# Tuning a minibinder against the Rieske protein

The target was the mitochondrial Rieske protein, the iron-sulfur subunit of the eukaryotic cytochrome b-c1 complex. The site combined an exposed strand edge with neighbouring loops, offering backbone groups, hydrophobic side chains and a few charges.

Target sequence: MVGSMGLLSAAGAKSTVEAFLSSIAASADVLAMAKVEVKLGAIPEGKNVIIKWQGKPVFIRHRTADEIDEANQVDIKTLRDPQNDIDRVKKPEWLVMLGICTHLGCVPIGEAGDFGGWFCPCHGSHYDISGRIRRGPAPLNLEIPQYEFSDEETLLVG

Starting 94-residue minibinder: GEEVPIKEVDKLPKPEGVSDEIFEKAKELVIEQLKELEEKGYVKFDDAYVDKNVQLVDGVLQLLVYSKDNVLLVYVAINKDTGEVHIEEYPELQ

Folding the sequences together gives this model.
Amino acid sequence: MVGSMGLLSAAGAKSTVEAFLSSIAASADVLAMAKVEVKLGAIPEGKNVIIKWQGKPVFIRHRTADEIDEANQVDIKTLRDPQNDIDRVKKPEWLVMLGICTHLGCVPIGEAGDFGGWFCPCHGSHYDISGRIRRGPAPLNLEIPQYEFSDEETLLVG
Amino acid sequence: GEEVPIKEVDKLPKPEGVSDEIFEKAKELVIEQLKELEEKGYVKFDDAYVDKNVQLVDGVLQLLVYSKDNVLLVYVAINKDTGEVHIEEYPELQ
């Protein structure tokens, strides 16, 4: 009884765990596809590239020294959503953010608006060169996704 | 799946609340801009796709065209009520 119960319980628990792990494995397949690799050498200074990730546009800008300085000169006490540029980037020259306006989810247009950054065409939200909300109805800065530099030339988003 | 090859753009589902005229205009614009990028050597037209999830957000229709490497090439936003059009091309170095 105990041996047979233990064996059946162990085999049944293993089969149940394998079925559960097969369901999680489908989730793991989704998680394995959650990351995208970007080769930074293809992005000239002062240019934007937009990559589709998880059905969403991800903005990647190779910022100039002047743009970095401009971002760092903003007094955060004046911001609707206060955040220092240094807390939004891991390397000053690489701004990585979701291209989803925090108002209703339109895709902002780069190199537009009155603050040197992005402009949302739906309701006229203006974001600065750090992706921070400066004017219009959007309540929050553009979101910074999870990402890392896997080496000096490679960005991994997700 | 979630991608519609640009040469099959007529299979792109039209979102509720936008007229056939506005939707056709949006499709024409993305095709026109993508062909200009091809003429400049930035992309092969046949390799591009449109995001199947066409969004109509508070009256603004948004079409996004990507390369086979998931790089955004063309963005068209049209206000369905005013007809105002925004177009962006993203011709990165080839």
């Amino acid at each position: 009884m105990v041996g047979s119960m233990g064996l059946l319980s162990a085999a049944g628990a293993k089969s149940t765990v394998e079925a559960f792990l097969s369901s999680i494995a489908a989730s793991a397949d989704v998680l394995a596809m959650a990351k995208v690799e970007v080769k930074l050498g293809a992005i000239p200074e002062g240019k934007n590239v937009i990559i589709k990730w998880q059905g969403k546009p991800v903005f990647i800008r190779h910022r100039t020294a002047d743009e970095i300085d401009e971002a760092n000169q903003v007094d955060i006490k004046t911001l609707r959503d206060p955040q220092n540029d240094i807390d939004r980037v891991k390397k000053p020259e690489w701004l990585v953010m979701l291209g989803i306006c925090t108002h209703l989810g339109c895709v902002p247009i780069g190199e537009a608006g009155d603050f040197g950054g992005w402009f949302c065409p739906c309701h006229g939200s203006h974001y600065d060169i750090s992706g921070r909300i400066r004017r219009g109805p959007a309540p929050l800065n553009l979101e910074i996704p999870q990402y890392e530099f896997s080496d000096e030339e490679t960005l991994l988003v997700g | 799946g979630e991608e519609v090859p640009i040469k099959e753009v007529d299979k792109l589902p039209k979102p509720e609340g936008v007229s056939d005229e506005i939707f056709e205009k949006a499709k024409e614009l993305v095709i026109e801009q993508l062909k200009e990028l091809e003429e400049k050597g930035y992309v092969k037209f046949d390799d591009a796709y449109v995001d199947k999830n066409v969004q109509l957000v508070d009256g603004v229709l948004q079409l996004l065209v990507y390369s086979k490497d998931n790089v955004l090439l063309v963005y068209v936003a049209i206000n369905k009520d005013t007809g105002e059009v925004h177009i962006e091309e993203y011709p990165e170095l080839q």

All structures and outcomes here were computed, not measured, and real binding may differ. Each step mutated the parent, meaning the best binder so far.

## Step 1: Y49→W/L72→K

Binder Y49 grazed target K52, while L72 lay against target I50 and paired with its backbone. Together the mutations were predicted to impair binding severely. The pose shifted, though K72 kept both contacts and W49 met K52. Placing a charge beside isoleucine may have been costly, but neither mutation was tested alone.

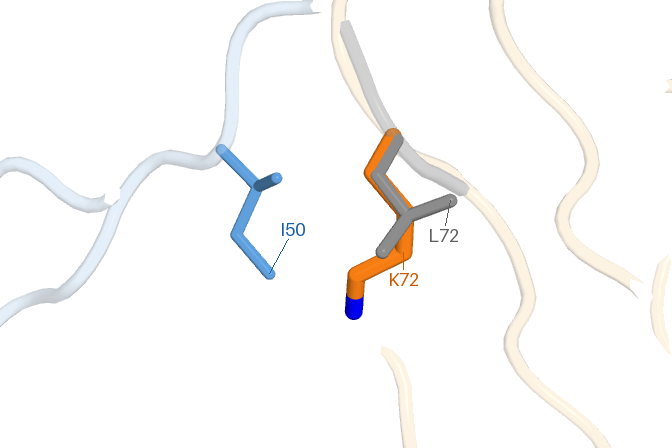
L72→K beside target I50, with the old side chain gray, the new one orange and the target blue. The close-ups each come from a single predicted structure, whose polar contacts are dashed; the description keeps to bonds found in a majority of the models.

## Step 2: Q62→N/Y75→S

Both original side chains hydrogen-bonded to the backbone of target V107; Q62 also touched target C106, and Y75 covered target V107 and I109. Predicted binding was badly impaired. In a shifted pose, N62 only brushed V107 and S75 made no lasting contact, suggesting that these shorter polar groups could not span the gap.

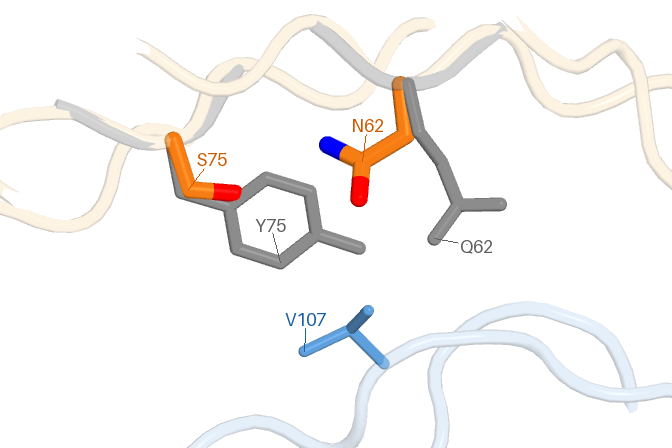
Q62→N/Y75→S near target V107.

## Step 3: E92→K

Binder loop residue E92 had no stable partner on the target. Reversing its charge left predicted binding essentially unchanged, and the parent stayed. The pose moved and K92 made a backbone hydrogen bond with target K47, apparently for little net gain.

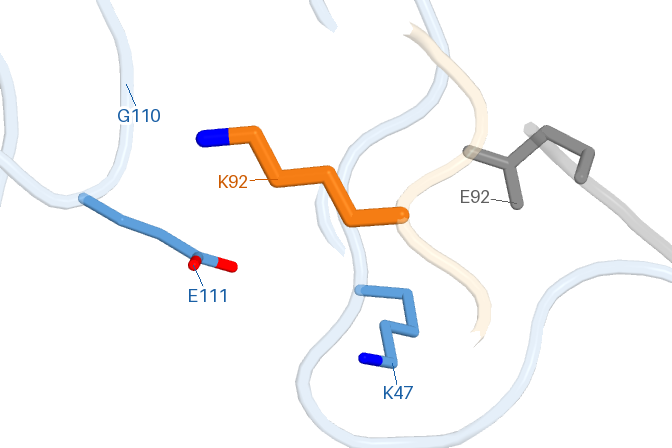
E92→K with target K47, G110 and E111.

## Step 4: E88→K

On the binder's fifth strand, E88 rested against target I109. Lysine was predicted to improve binding and was carried forward. It kept that contact and formed a salt bridge with target E111, while the pose adjusted and binder Y90 gained a hydrogen bond to the backbone of target G110. Matching the nearby acidic group probably drove the gain.

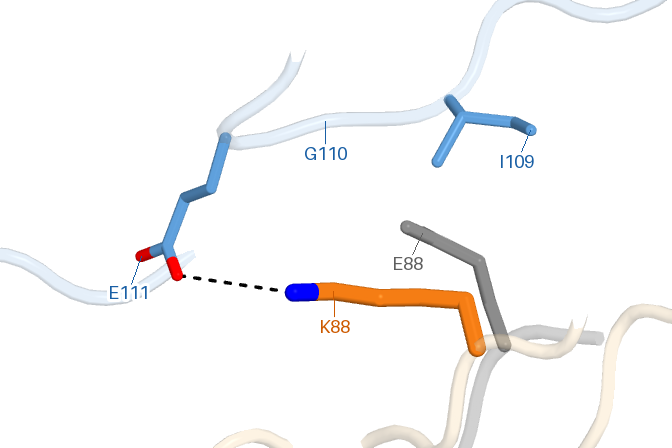
E88→K with target I109, G110 and E111.

## Step 5: E39→D/H86→Q

E39, in the binder's first helix, made no persistent target contact; H86, on strand five, touched target I109 and P121. The pair was predicted to impair binding. D39 remained uninvolved, and Q86 kept I109 but lost P121. Losing the ring's contact with proline seemed the likelier cause.

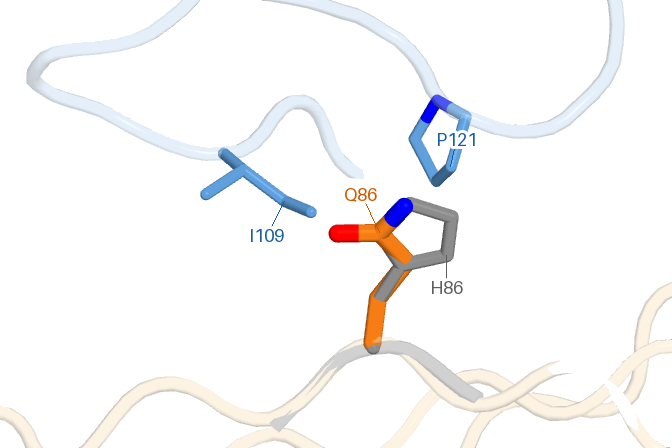
H86→Q beside target I109 and P121.

## Step 6: Y49→Q

Y49, on the binder's second strand, only skimmed target K52. Glutamine made no appreciable difference to predicted binding and was not kept. Q49 lost touch with the target, while binder E3 and N70 gained contacts with K52. The tyrosine appeared dispensable.

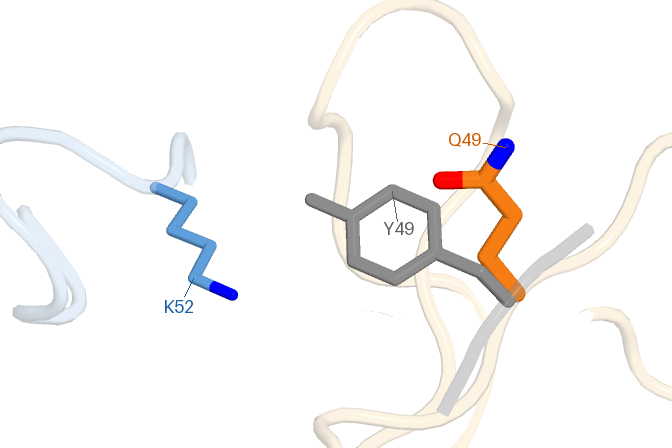
Y49→Q near target K52.

## Step 7: Y49→W/D58→T/Q62→V

In the parent, Y49 grazed target K52, D58 hydrogen-bonded to target H123, and Q62 engaged target C106 and the V107 backbone. A large impairment of binding was predicted. W49 leaned on K52 and T58 on target C122 and H123, but both hydrogen bonds vanished, V62 disengaged and the pose shifted. The added packing seemingly could not replace the polar contacts.

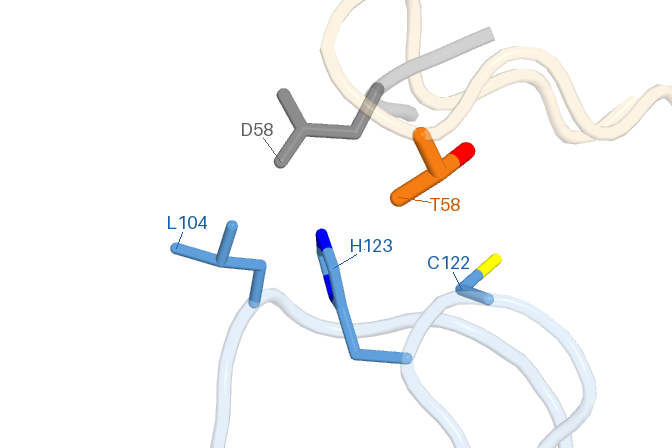
D58→T with target L104, C122 and H123.

## Step 8: Y90→F

Binder loop residue Y90 lay on target I50 and hydrogen-bonded to the backbone of target G110. Removing its hydroxyl was predicted to impair binding. F90 preserved the packing alone, pointing to the hydrogen bond as a useful contribution.

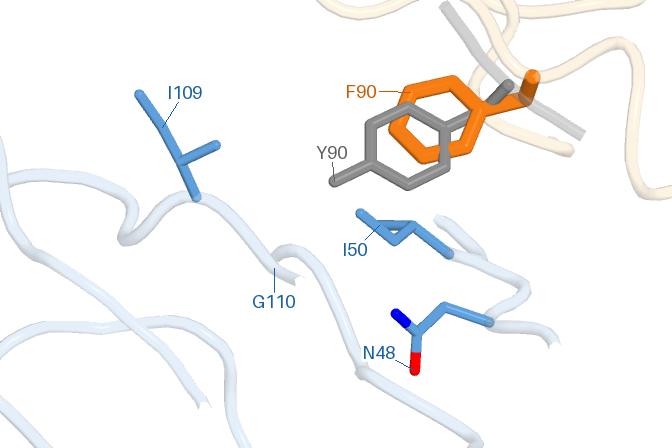
Y90→F among target N48, I50, I109 and G110.

## Step 9: V57→H/G59→P

V57 touched target L104, C106 and C122, whereas G59, in the same binder loop, had no regular contact. This combination was predicted to improve binding and became the parent. H57 hydrogen-bonded to the L104 backbone and lay against target G105, C106 and C122; P59 just reached target C122 and H123. Histidine may have fitted better, or proline may have stiffened the loop; their effects were not separated.

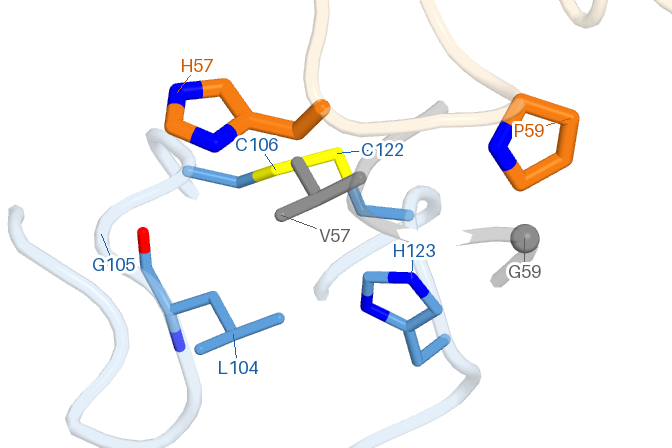
V57→H/G59→P with target L104, G105, C106, C122 and H123.

## Step 10: P91→K

Near the binder's tail, P91 contacted target F20 and L21. Predicted binding held roughly level, so proline stayed. K91 found no steady partner, implying that those contacts outside the main site mattered little.

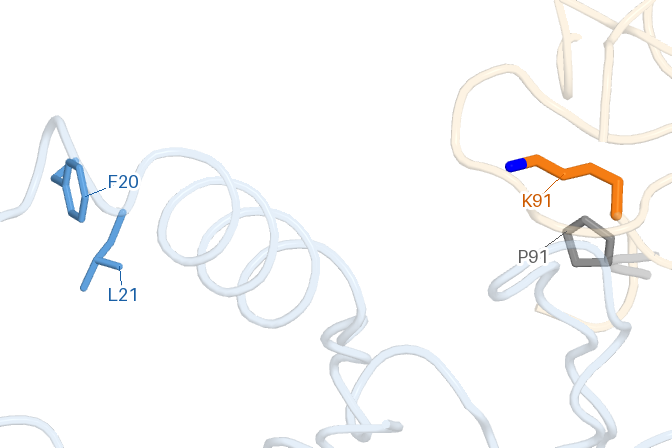
P91→K near target F20 and L21.

## Step 11: D51→W/H86→M/Y90→S

Binder D51 formed a salt bridge with target K52, H86 touched target I109 and P121, and Y90 covered target I50. The three mutations were predicted to impair binding greatly. W51 lay against target K52 and G55 without the salt bridge, M86 additionally reached target F119, and S90 scarcely met I50. The lost charge pair and aromatic packing plausibly outweighed the new contacts.

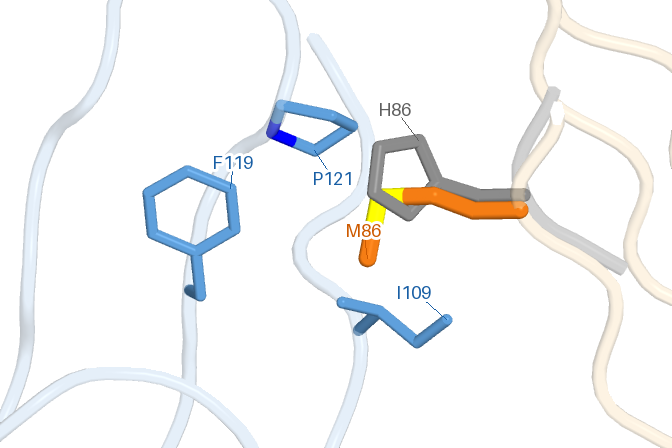
H86→M with target I109, F119 and P121.

## Step 12: N70→D

Binder loop residue N70 paired backbone to backbone with target K52. Aspartate was predicted to leave binding about the same and was not adopted. D70 kept the bond and added packing against K52, but no salt bridge. A main-chain interaction would be expected to tolerate so similar a side chain.

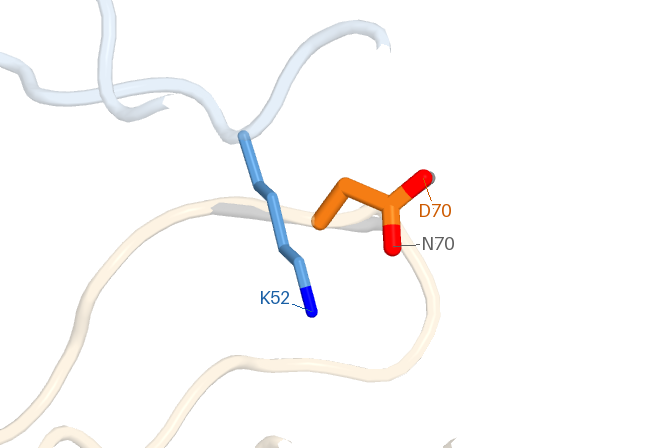
N70→D beside target K52.

## Step 13: Y66→F/E92→P/L93→P

Y66, on the binder's third strand, rested on target K52. In the tail, E92 now sat near the like charge of target E111, and L93 had no stable contact. Predicted binding improved, and all three mutations were kept. F66 still met K52, P92 made no steady contact, and P93 settled against target A42, I43 and V49. Binder P91 also gained a backbone hydrogen bond with target K47. Relieved repulsion and a firmer, better-packed tail could both have helped.

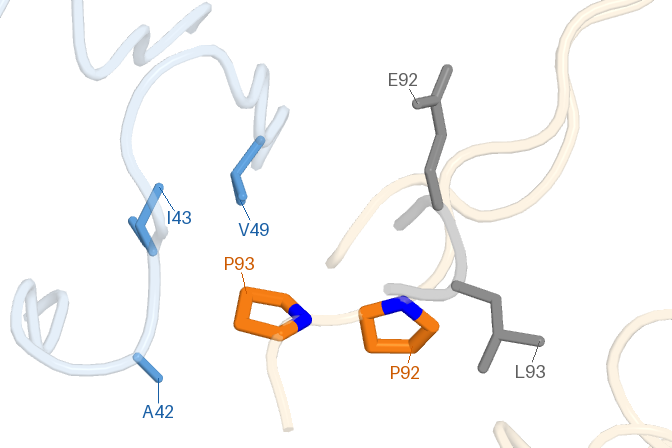
E92→P/L93→P with target A42, I43 and V49.

## Step 14: H57→F/Q62→V/N70→W

H57 contacted target G105, C106 and C122, while Q62 and N70 bonded to the backbone at target V107 and K52, respectively. These changes were predicted to impair binding sharply. F57 and W70 preserved the old contacts, with W70 adding target M1, but V62 lost the hydrogen bond and most of its packing. Suspicion again fell on replacing Q62, although it was never mutated alone.

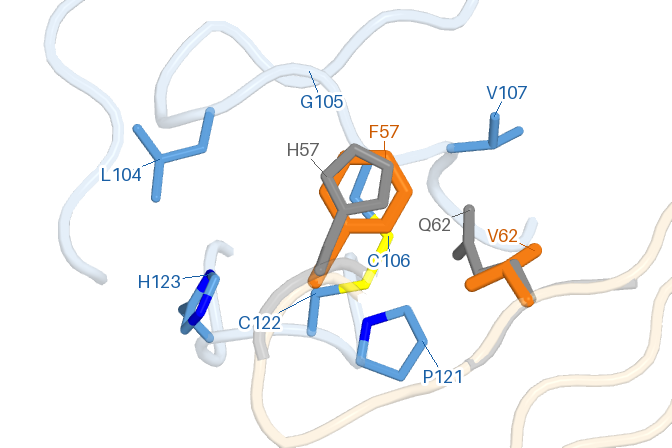
H57→F/Q62→V with target G105, C106, V107, C122 and their neighbours.

## Step 15: H57→Y/F66→D/H86→T

The parent's H57 lay on target G105, C106 and C122, F66 on target K52, and H86 on target I109, F119 and P121. Binding was heavily impaired in the prediction. Y57 added target L104 and D66 formed a salt bridge with K52, yet T86 hardly reached I109 and P121. Uncovering that hydrophobic patch was one plausible cause.

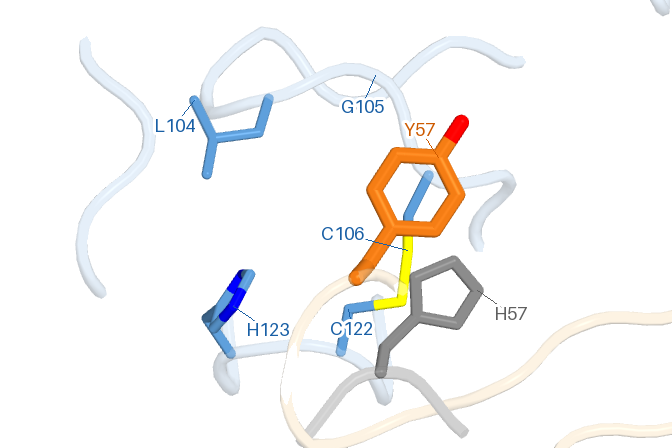
H57→Y with target L104, G105, C106, C122 and H123.

## Step 16: K88→W

Binder K88 leaned on target I109 and paired with target E111. Tryptophan was predicted to impair binding substantially. It touched I109 and target P121 but gave up the salt bridge, and contacts elsewhere slipped. With glutamate also inferior to lysine here, positive charge appeared more valuable than bulk.

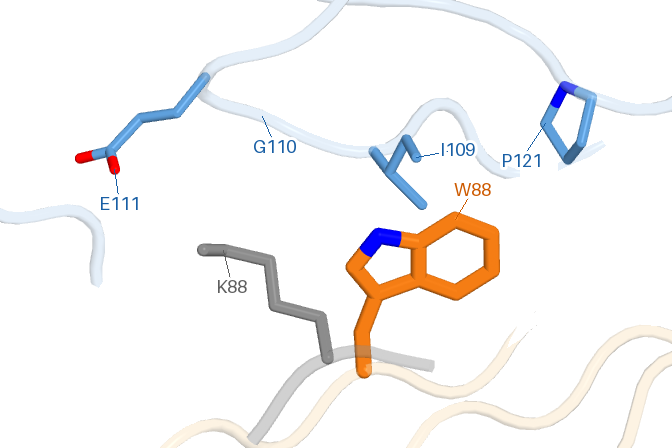
K88→W with target I109, G110, E111 and P121.

## The final design and what the target favored

The best design came from step 13 and carried V57→H/G59→P/Y66→F/E88→K/E92→P/L93→P. Its predicted binding was far better than the starting design's, and its interface was modelled with confidence.

Final sequence: GEEVPIKEVDKLPKPEGVSDEIFEKAKELVIEQLKELEEKGYVKFDDAYVDKNVQLHDPVLQLLVFSKDNVLLVYVAINKDTGEVHIKEYPPPQ

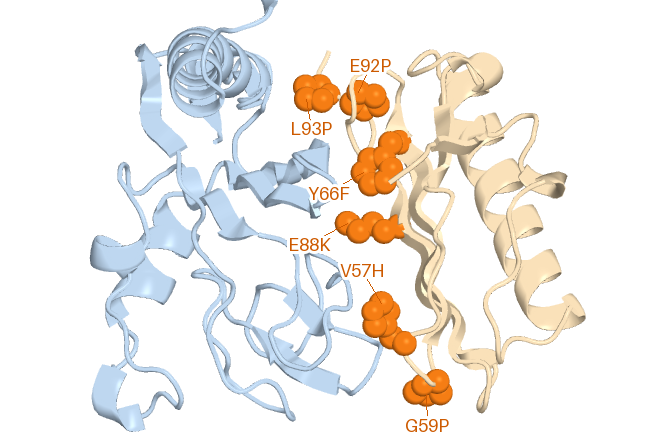
The final complex, with the target pale blue, the binder pale orange and side chains that differ from the start as orange spheres.

The predictions favored a binder that satisfied the target's exposed backbone. Binder N70 and L72 paired with the strand at target K52 and I50, Q62 and Y75 supplied polar groups long enough to reach target V107, and the Y90 hydroxyl reached target G110. Complementary charges flanked these contacts: binder K88 against target E111, the best-isolated gain, and binder D51 against target K52.

For packing, the favored binder placed H86 over target I109, F119 and P121, leucine at 72 against target I50, and an aromatic ring at 66 against target K52. Its H57/P59 loop and proline-rich tail were supported only as parts of combined mutations.

The predictions argued against shortening binder residues 62, 75 or 86, removing the hydroxyl at 90, or giving up the positive charge at 88, with the last two resting on single mutations. Extra bulk did not rescue designs that had lost such contacts.